An aspartate in a loop, just past the end of a helix, marks this site on an XRE-family helix-turn-helix DNA-binding transcriptional regulator from Microbacterium. The surface beside it mixes leucines and a phenylalanine with several glutamines. The binder is a 119-residue nanobody, numbered sequentially along its chain rather than by an antibody scheme. Every structure here is a computed model, and every binding outcome is a prediction drawn from those models, not a measurement.

Target sequence: MWSRLEAQQFGARVRQLRTQSDLTQEQLAQLVGLTQNHVQLLEAGRNSSKADGPASNPRMTTVYRIADAFGLTPHDLLPAGSATPEE

Starting nanobody: QVQLVESGGGLVQAGGTLKLSCAASGSISSLLMIAWYRQAPGKQRELVASIFQGGSSVYADSVKGRFTISKDNAENTLYLRMNSLKPEDTAVYYCKALPLERRDLIQYWGQGTQVTVSS

Folding the sequences together gives this model.
């Protein structure tokens, strides 16, 4: 299930890949066809700048664009939550 | 383990062209990223251009349209073609390899090659 935890884990993974690659948020945004603000929100696990706002819920096309840019698969980016046997 | 050796630097007049090479001791096809950085005297090292495992490239704004990054996986070599060189491009240019296994935080750097652009 996609929750705030999954959104934060996805965001932390994207931030990790970006910072390890020495990319600015703007450079990542240009690479994957997003705005810089959208990248900032995804990395924070948020859907808006409001601190108590809803968690991010990235579209699968966004996940695929990010994975393709790094030469990874969506599996390399997505948290394992919705695929766990406990579901 | 990846060892990186840069070559192709030198003195060139403004407007000139150079092609830098970075020879890797191991396969570059399995790296997350391989890239060129540069460091001018008294400045911090900066990313010039990078190429990712999937073939996507990123360029610093200061070099877009003038520099082209490419790699040859069969020869394990990274290239940087530098056109329309400016005095501001004067720096030591370094090759960097970032392995796919990110938990190790191991980055591999070359020794650098000097590029000097005169007026």
């Amino acid at each position: 299930m996609w929750s705030r935890l999954e959104a934060q884990q996805f965001g932390a993974r994207v931030r990790q890949l970006r910072t390890q690659s020495d990319l600015t948020q703007e450079q990542l945004a240009q690479l994957v066809g997003l705005t810089q603000n959208h990248v900032q929100l995804l990395e924070a696990g948020r859907n808006s700048s409001k601190a108590d706002g809803p968690a991010s819920n990235p579209r699968m096309t966004t996940v695929y664009r990010i994975a393709d840019a790094f030469g990874l698969t969506p599996h390399d980016l997505l948290p394992a939550g919705s695929a766990t046997p406990e579901e | 383990q990846v060892q990186l050796v840069e070559s192709g630097g030198g003195l060139v007049q403004a407007g000139g062209t150079l092609k830098l090479s970075c020879a890797a001791s191991g396969s570059i096809s399995s790296l997350l990223m391989i890239a060129w950085y540069r460091q001018a005297p008294g400045k911090q090292r900066e990313l010039v251009a990078s190429i990712f495992q999937g073939g996507s490239s990123v360029y610093a704004d200061s070099v877009k349209g003038r520099f082209t990054i490419s790699k040859d996986n069969a020869e394990n070599t990274l290239y940087l073609r530098m056109n329309s060189l400016k005095p501001e491009d004067t720096a030591v240019y370094y090759c960097k390899a970032l392995p796919l296994e990110r938990r190790d935080l191991i980055q591999y750097w070359g020794q650098g090659t000097q590029v000097t652009v005169s007026s």

That aspartate, target D22, forms a salt bridge with binder K96 and a hydrogen bond with framework Y37. In the binder's CDR2, F52 lies against target S21, L23, L31 and F70, with V58 nearby on L23, Q27 and L31. From CDR1, L32 rests on target F70 and L72, and M33 on S21, while L98 of CDR3 meets target Q20.

The first candidate pairs S56D in CDR2 with R102N in CDR3, and the predicted effect is stronger binding. Binder S56 touches target L31 and A69, whereas D56 keeps only L31. N102 gives up the arginine's faint contact with target Q20. Elsewhere, binder Q53 loses its hydrogen bond to the target G71 backbone, but G54 gains a backbone hydrogen bond with target A69, L100 reaches target D76, and R103 bonds to the target H75 backbone. The benefit may come from this resettling of the loops, though neither mutation can be credited alone. This design becomes the current lead.

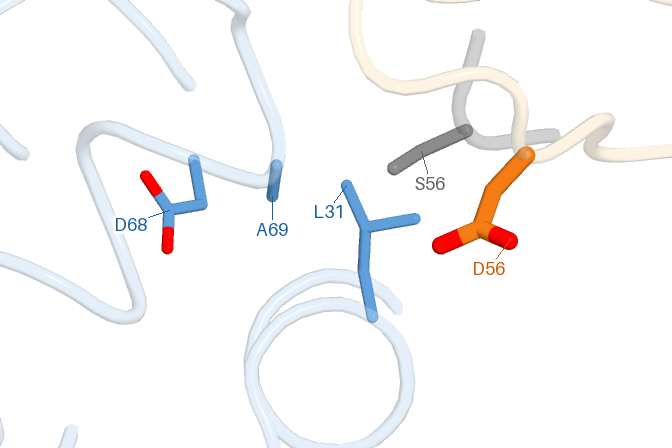
S56D near target L31, D68 and A69, with the old side chain in gray, the new one in orange and target residues in blue. These views use one predicted model apiece and draw its polar contacts as dashes; the discussion ignores those that don't recur across predictions.

L105F, in CDR3, is expected to improve binding. The leucine lies along a target helix at Q16, L17 and Q20, and the phenylalanine keeps those contacts while extending to R13. Its broader ring probably covers more of the helix, including the nonpolar stems of these long polar side chains. F105 is carried forward.

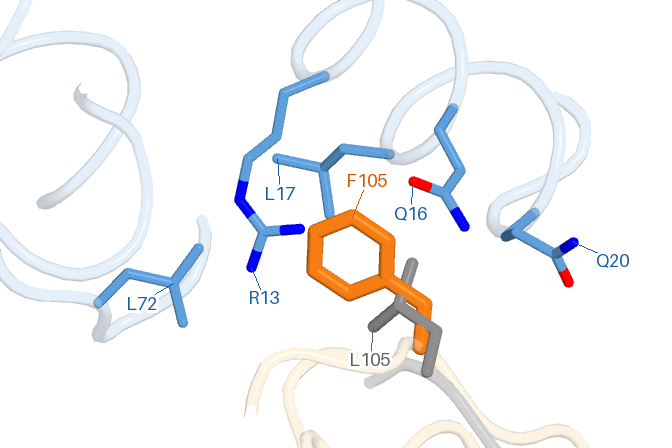
L105F beside target R13, Q16, L17, Q20 and L72.

The modelled outcome of Q53Y in CDR2 with R103E in CDR3 is a much less stable complex. Y53 adds target F70 to the glutamine's contact with G71. E103, however, makes no lasting contact, where R103 hydrogen-bonds through its backbone to target R13 and also bonds to the backbones of H75 and L78. Reversing the charge removes a like-charge pairing with R13, but glutamate cannot donate hydrogen bonds to backbone carbonyls, which may matter more. The tyrosine could share the blame, and neither mutation is kept.

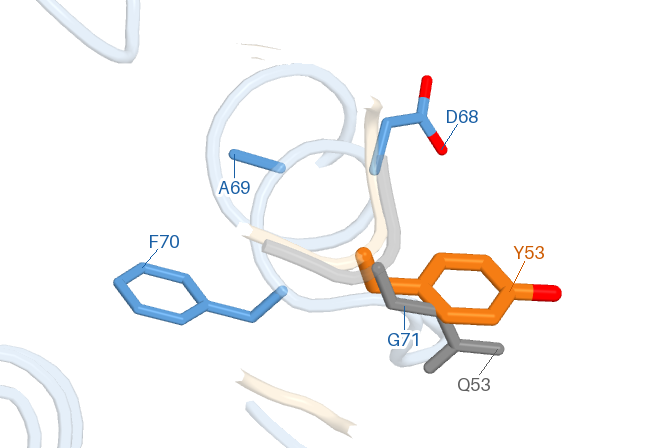
Q53Y with target D68, A69, F70 and G71.

With M33L in CDR1, the binder is predicted to hold the target far less tightly. M33 rests on target S21, while the leucine candidate cannot be placed on the target with confidence. Leucine is branched and less flexible than methionine, but with no new contacts to inspect, the cause stays open. The current lead stands.

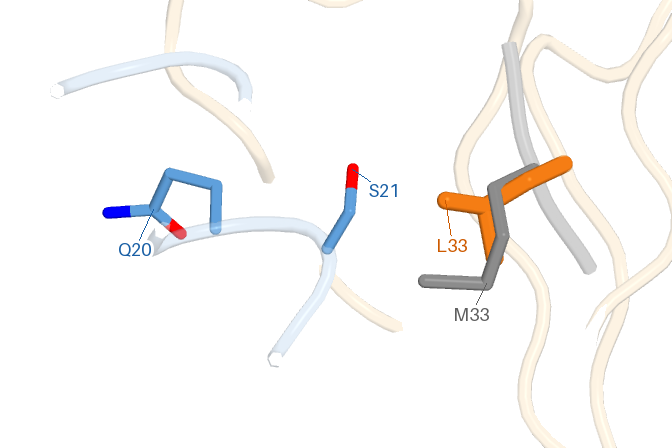
M33L next to target Q20 and S21.

If the binder takes on I28L in CDR1, its engagement is expected to be severely impaired. Neither side chain has a steady contact with the target, so nothing direct explains the loss. Binder L32 and L100 both come off target L72, and L100 also leaves D76, which suggests that position 28 shapes the loops from behind. I28 stays.

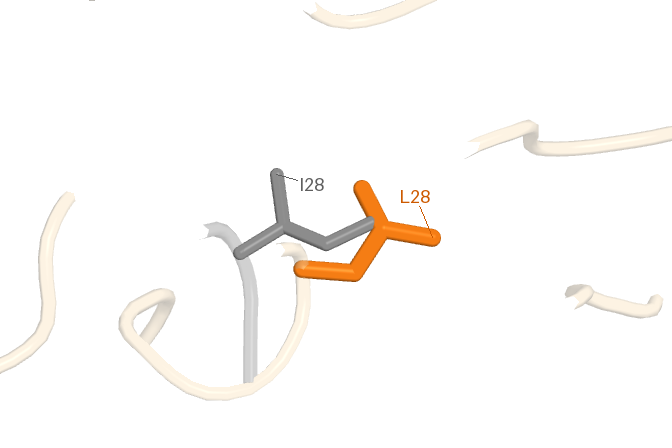
I28L, with no target residue close enough to be drawn.

For the CDR2 candidate carrying F52V and Q53S, the computed verdict is strongly destabilizing. In the current lead, F52 spans target S21, L23, L31 and F70, and Q53 touches G71. The shortened pair yields no reliable binding arrangement. Valine is plausibly too small to cover this largely hydrophobic patch, although its effect cannot be separated from the serine's. Both are dropped.

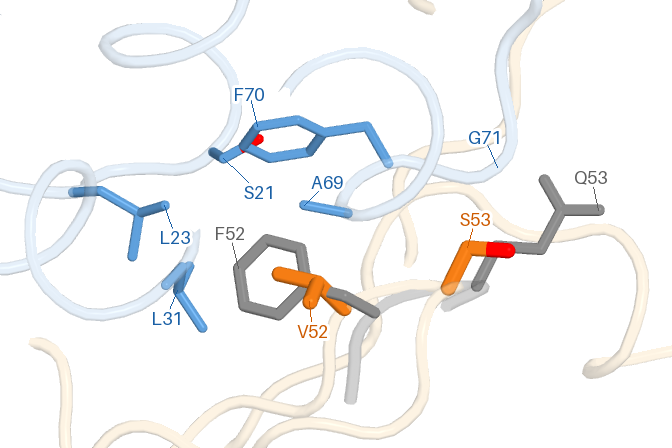
F52V and Q53S facing target S21, L23, L31, A69, F70 and G71.

The predicted effect of R103G with F105L, both in CDR3, is weaker binding. G103 only grazes target R13 and has none of the arginine's hydrogen bonds. L105 keeps target Q16, L17 and Q20 but falls short of R13, and binder L100 slips off target L72 and D76. The earlier single mutation already favors phenylalanine over leucine at 105, so the glycine's own share is uncertain. The current lead is unchanged.

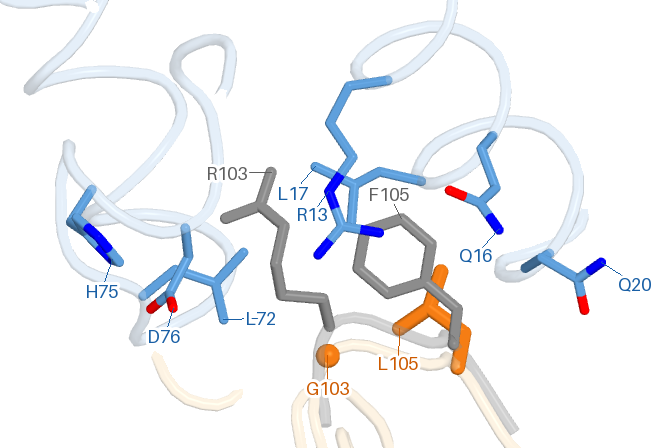
F105L and R103G among target R13, Q16, L17, Q20, L72, H75 and D76.

G54Y in CDR2 together with L98W in CDR3 is expected to weaken binding greatly. G54 makes the backbone hydrogen bond with target A69, and L98 sits against target Q20 and S21. With both enlarged, the model finds no dependable placement. Either ring could crowd a spot where the chains already come close, and neither is adopted.

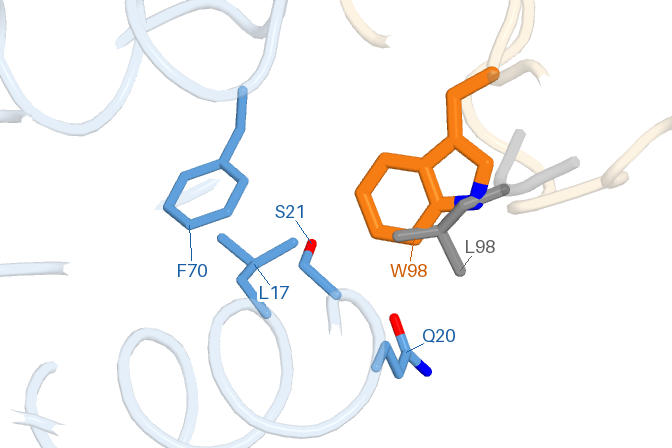
L98W near target L17, Q20, S21 and F70.

For R103K with F105Y in CDR3, the predicted outcome is a sharply destabilized complex. K103 loses the hydrogen bonds to target R13, H75 and L78, and Y105 retains only Q20 of the phenylalanine's stretch of helix. Binder Q107 also loses its hydrogen bond to Q20. Both swaps look conservative, but lysine lacks arginine's flat array of donors, and tyrosine adds a hydroxyl that needs water or a partner. Either difference could be responsible, and the current lead keeps R103 and F105.

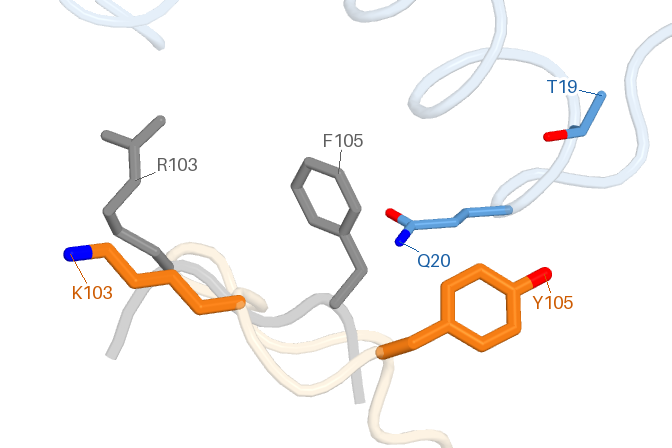
F105Y and R103K with target T19 and Q20, the old binder laid onto the new pose.

With L100G in CDR3, the modelled binder appears to bind much less tightly. The leucine lies on target L72 and D76, and the glycine holds neither. The loss spreads along the loop, as R103 gives up its hydrogen bonds to target R13 and L78, and F105 leaves R13. L100 probably both covers target surface and steadies its neighbors, which a flexible glycine would do poorly. The leucine is retained.

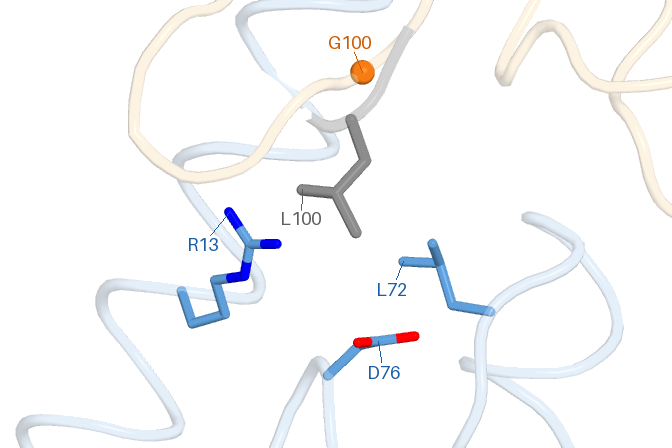
L100G opposite target R13, L72 and D76.

If the binder takes on F105S, its engagement is predicted to be impaired. The ring's contacts with target R13, Q16, L17 and Q20 all disappear, and binder L32, L100 and R103 lose contacts as well. A small polar side chain seems unable to cover this helix, in keeping with the advantage of phenylalanine over leucine. F105 remains.

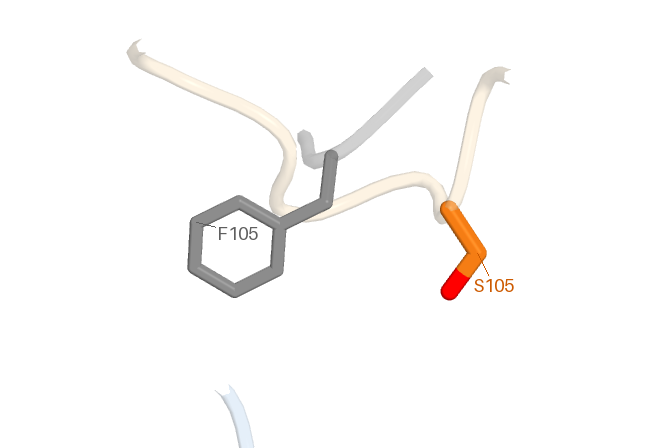
F105S, with the old binder laid onto the new pose and no target residue near enough to draw.

The next candidate combines M33L in CDR1 with P99L in CDR3, and the computed verdict is stabilizing. L33 touches target S21 just as the methionine does, and neither residue at 99 has a steady target contact. Binder Q53 gains target F70 while F52 loses S21, small shifts that do not explain the gain. Because M33L alone fares so badly, the difference points to P99L, acting by itself or through the pairing. Removing proline's backbone constraint may let CDR3 settle differently. Both mutations enter the current lead.

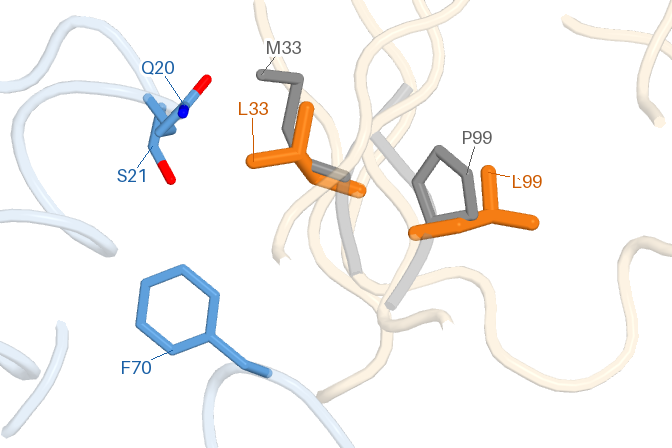
M33L and P99L with target Q20, S21 and F70.

The expected effect of F52V in CDR2 with L98V in CDR3 is far weaker binding. F52 covers target L23, L31 and F70, and L98 meets Q20, but the candidate with valines has no trustworthy pose. Both candidates containing F52V behave this way, which suggests that the ring matters, though neither tests it alone. The mutations are set aside.

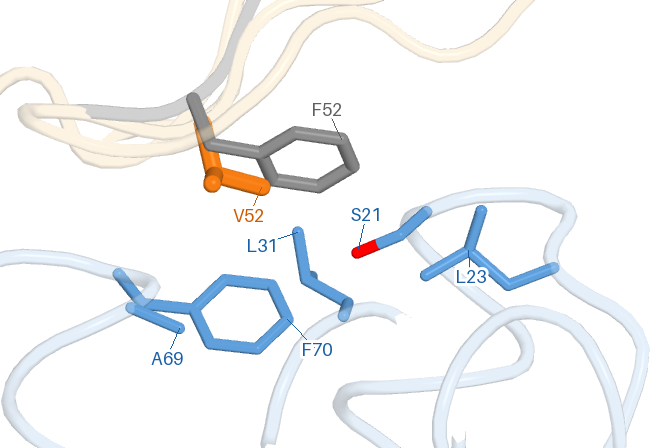
F52V against target S21, L23, L31, A69 and F70, the candidate laid onto the earlier design's pose.

S30R in CDR1 with N102R in CDR3 is expected to leave binding about as it is. S30 has no steady partner on the target, whereas R30 forms a salt bridge with target D76. Position 102 stays out of regular contact either way. A salt bridge near solvent may repay little more than the cost of shedding water and ordering a long side chain. The current lead keeps S30 and N102.

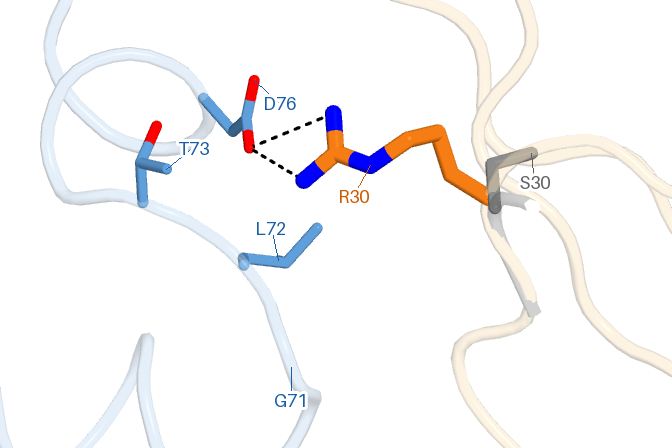
S30R near target G71, L72, T73 and D76.

The computed outcome of Y59P in CDR2 with L100I in CDR3 is a greatly destabilized complex. P59 loses only the tyrosine's glancing contact with target Q27, and I100 keeps the leucine's contacts with L72 and D76, so the contacts do not account for so large a drop. Proline may distort the strand leaving CDR2, or the beta-branched isoleucine may strain CDR3. Neither is carried forward.

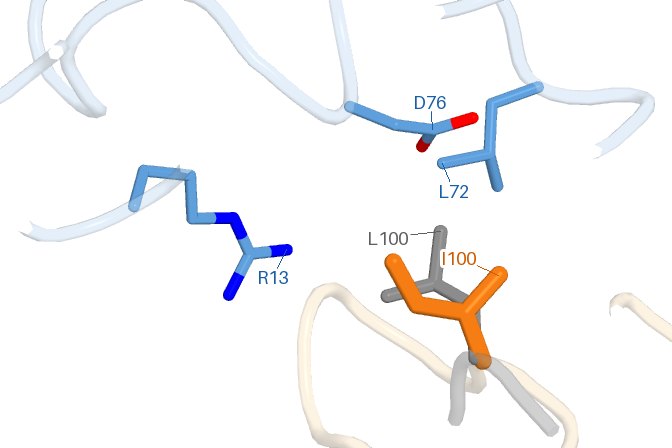
L100I beside target R13, L72 and D76.

With L32A in CDR1, the binder is predicted to bind less tightly. L32 rests on target L72, while the alanine touches F70 instead. Binder F105 picks up a contact with L72, but this apparently does not make up for the leucine's lost hydrophobic surface. L32 is kept.

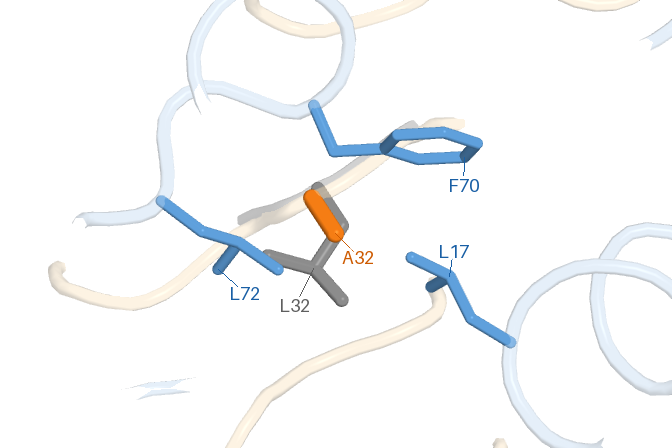
L32A with target L17, F70 and L72.

The best design overall carries M33L, S56D, P99L, R102N and L105F. It is predicted to bind far better than the starting nanobody, and its interface is modelled with confidence.

Final sequence: QVQLVESGGGLVQAGGTLKLSCAASGSISSLLLIAWYRQAPGKQRELVASIFQGGDSVYADSVKGRFTISKDNAENTLYLRMNSLKPEDTAVYYCKALLLENRDFIQYWGQGTQVTVSS

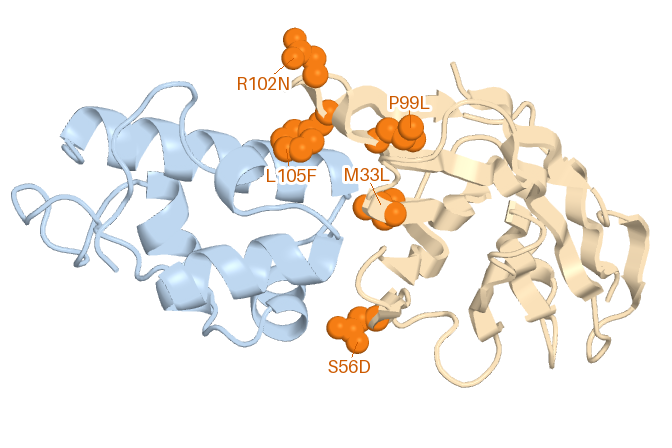
The whole final complex, with the target in pale blue, the binder in pale orange and the side chains that differ from the start as orange spheres.

The predictions favor a binder that covers this target's nonpolar patches and hydrogen-bonds to its exposed backbone. Single mutations give the clearest guidance: phenylalanine at binder 105 along the target helix from R13 to Q20, leucine at 100 on target L72 and D76, leucine at 32 on target L72, and isoleucine at 28 behind the interface. Combined mutations suggest, less firmly, an aromatic ring at 52 over target L23, L31 and F70, arginine at 103 for the target backbone at H75 and L78, glycine at 54 beside target A69, and leucine at 98 against target Q20. Binder Y37 and K96 hold target D22 in both the starting and final designs, though no candidate tests them.

The models disfavor shrinking the hydrophobic side chains at 32, 100 and 105. They also disfavor the candidates that replace F52 or R103, put bulky rings at 54 and 98, or pair proline at 59 with isoleucine at 100. The candidate with an extra salt bridge to target D76 brings no clear predicted gain. Leucine at binder 33 is favored only alongside leucine at 99, so those mutations are best kept together.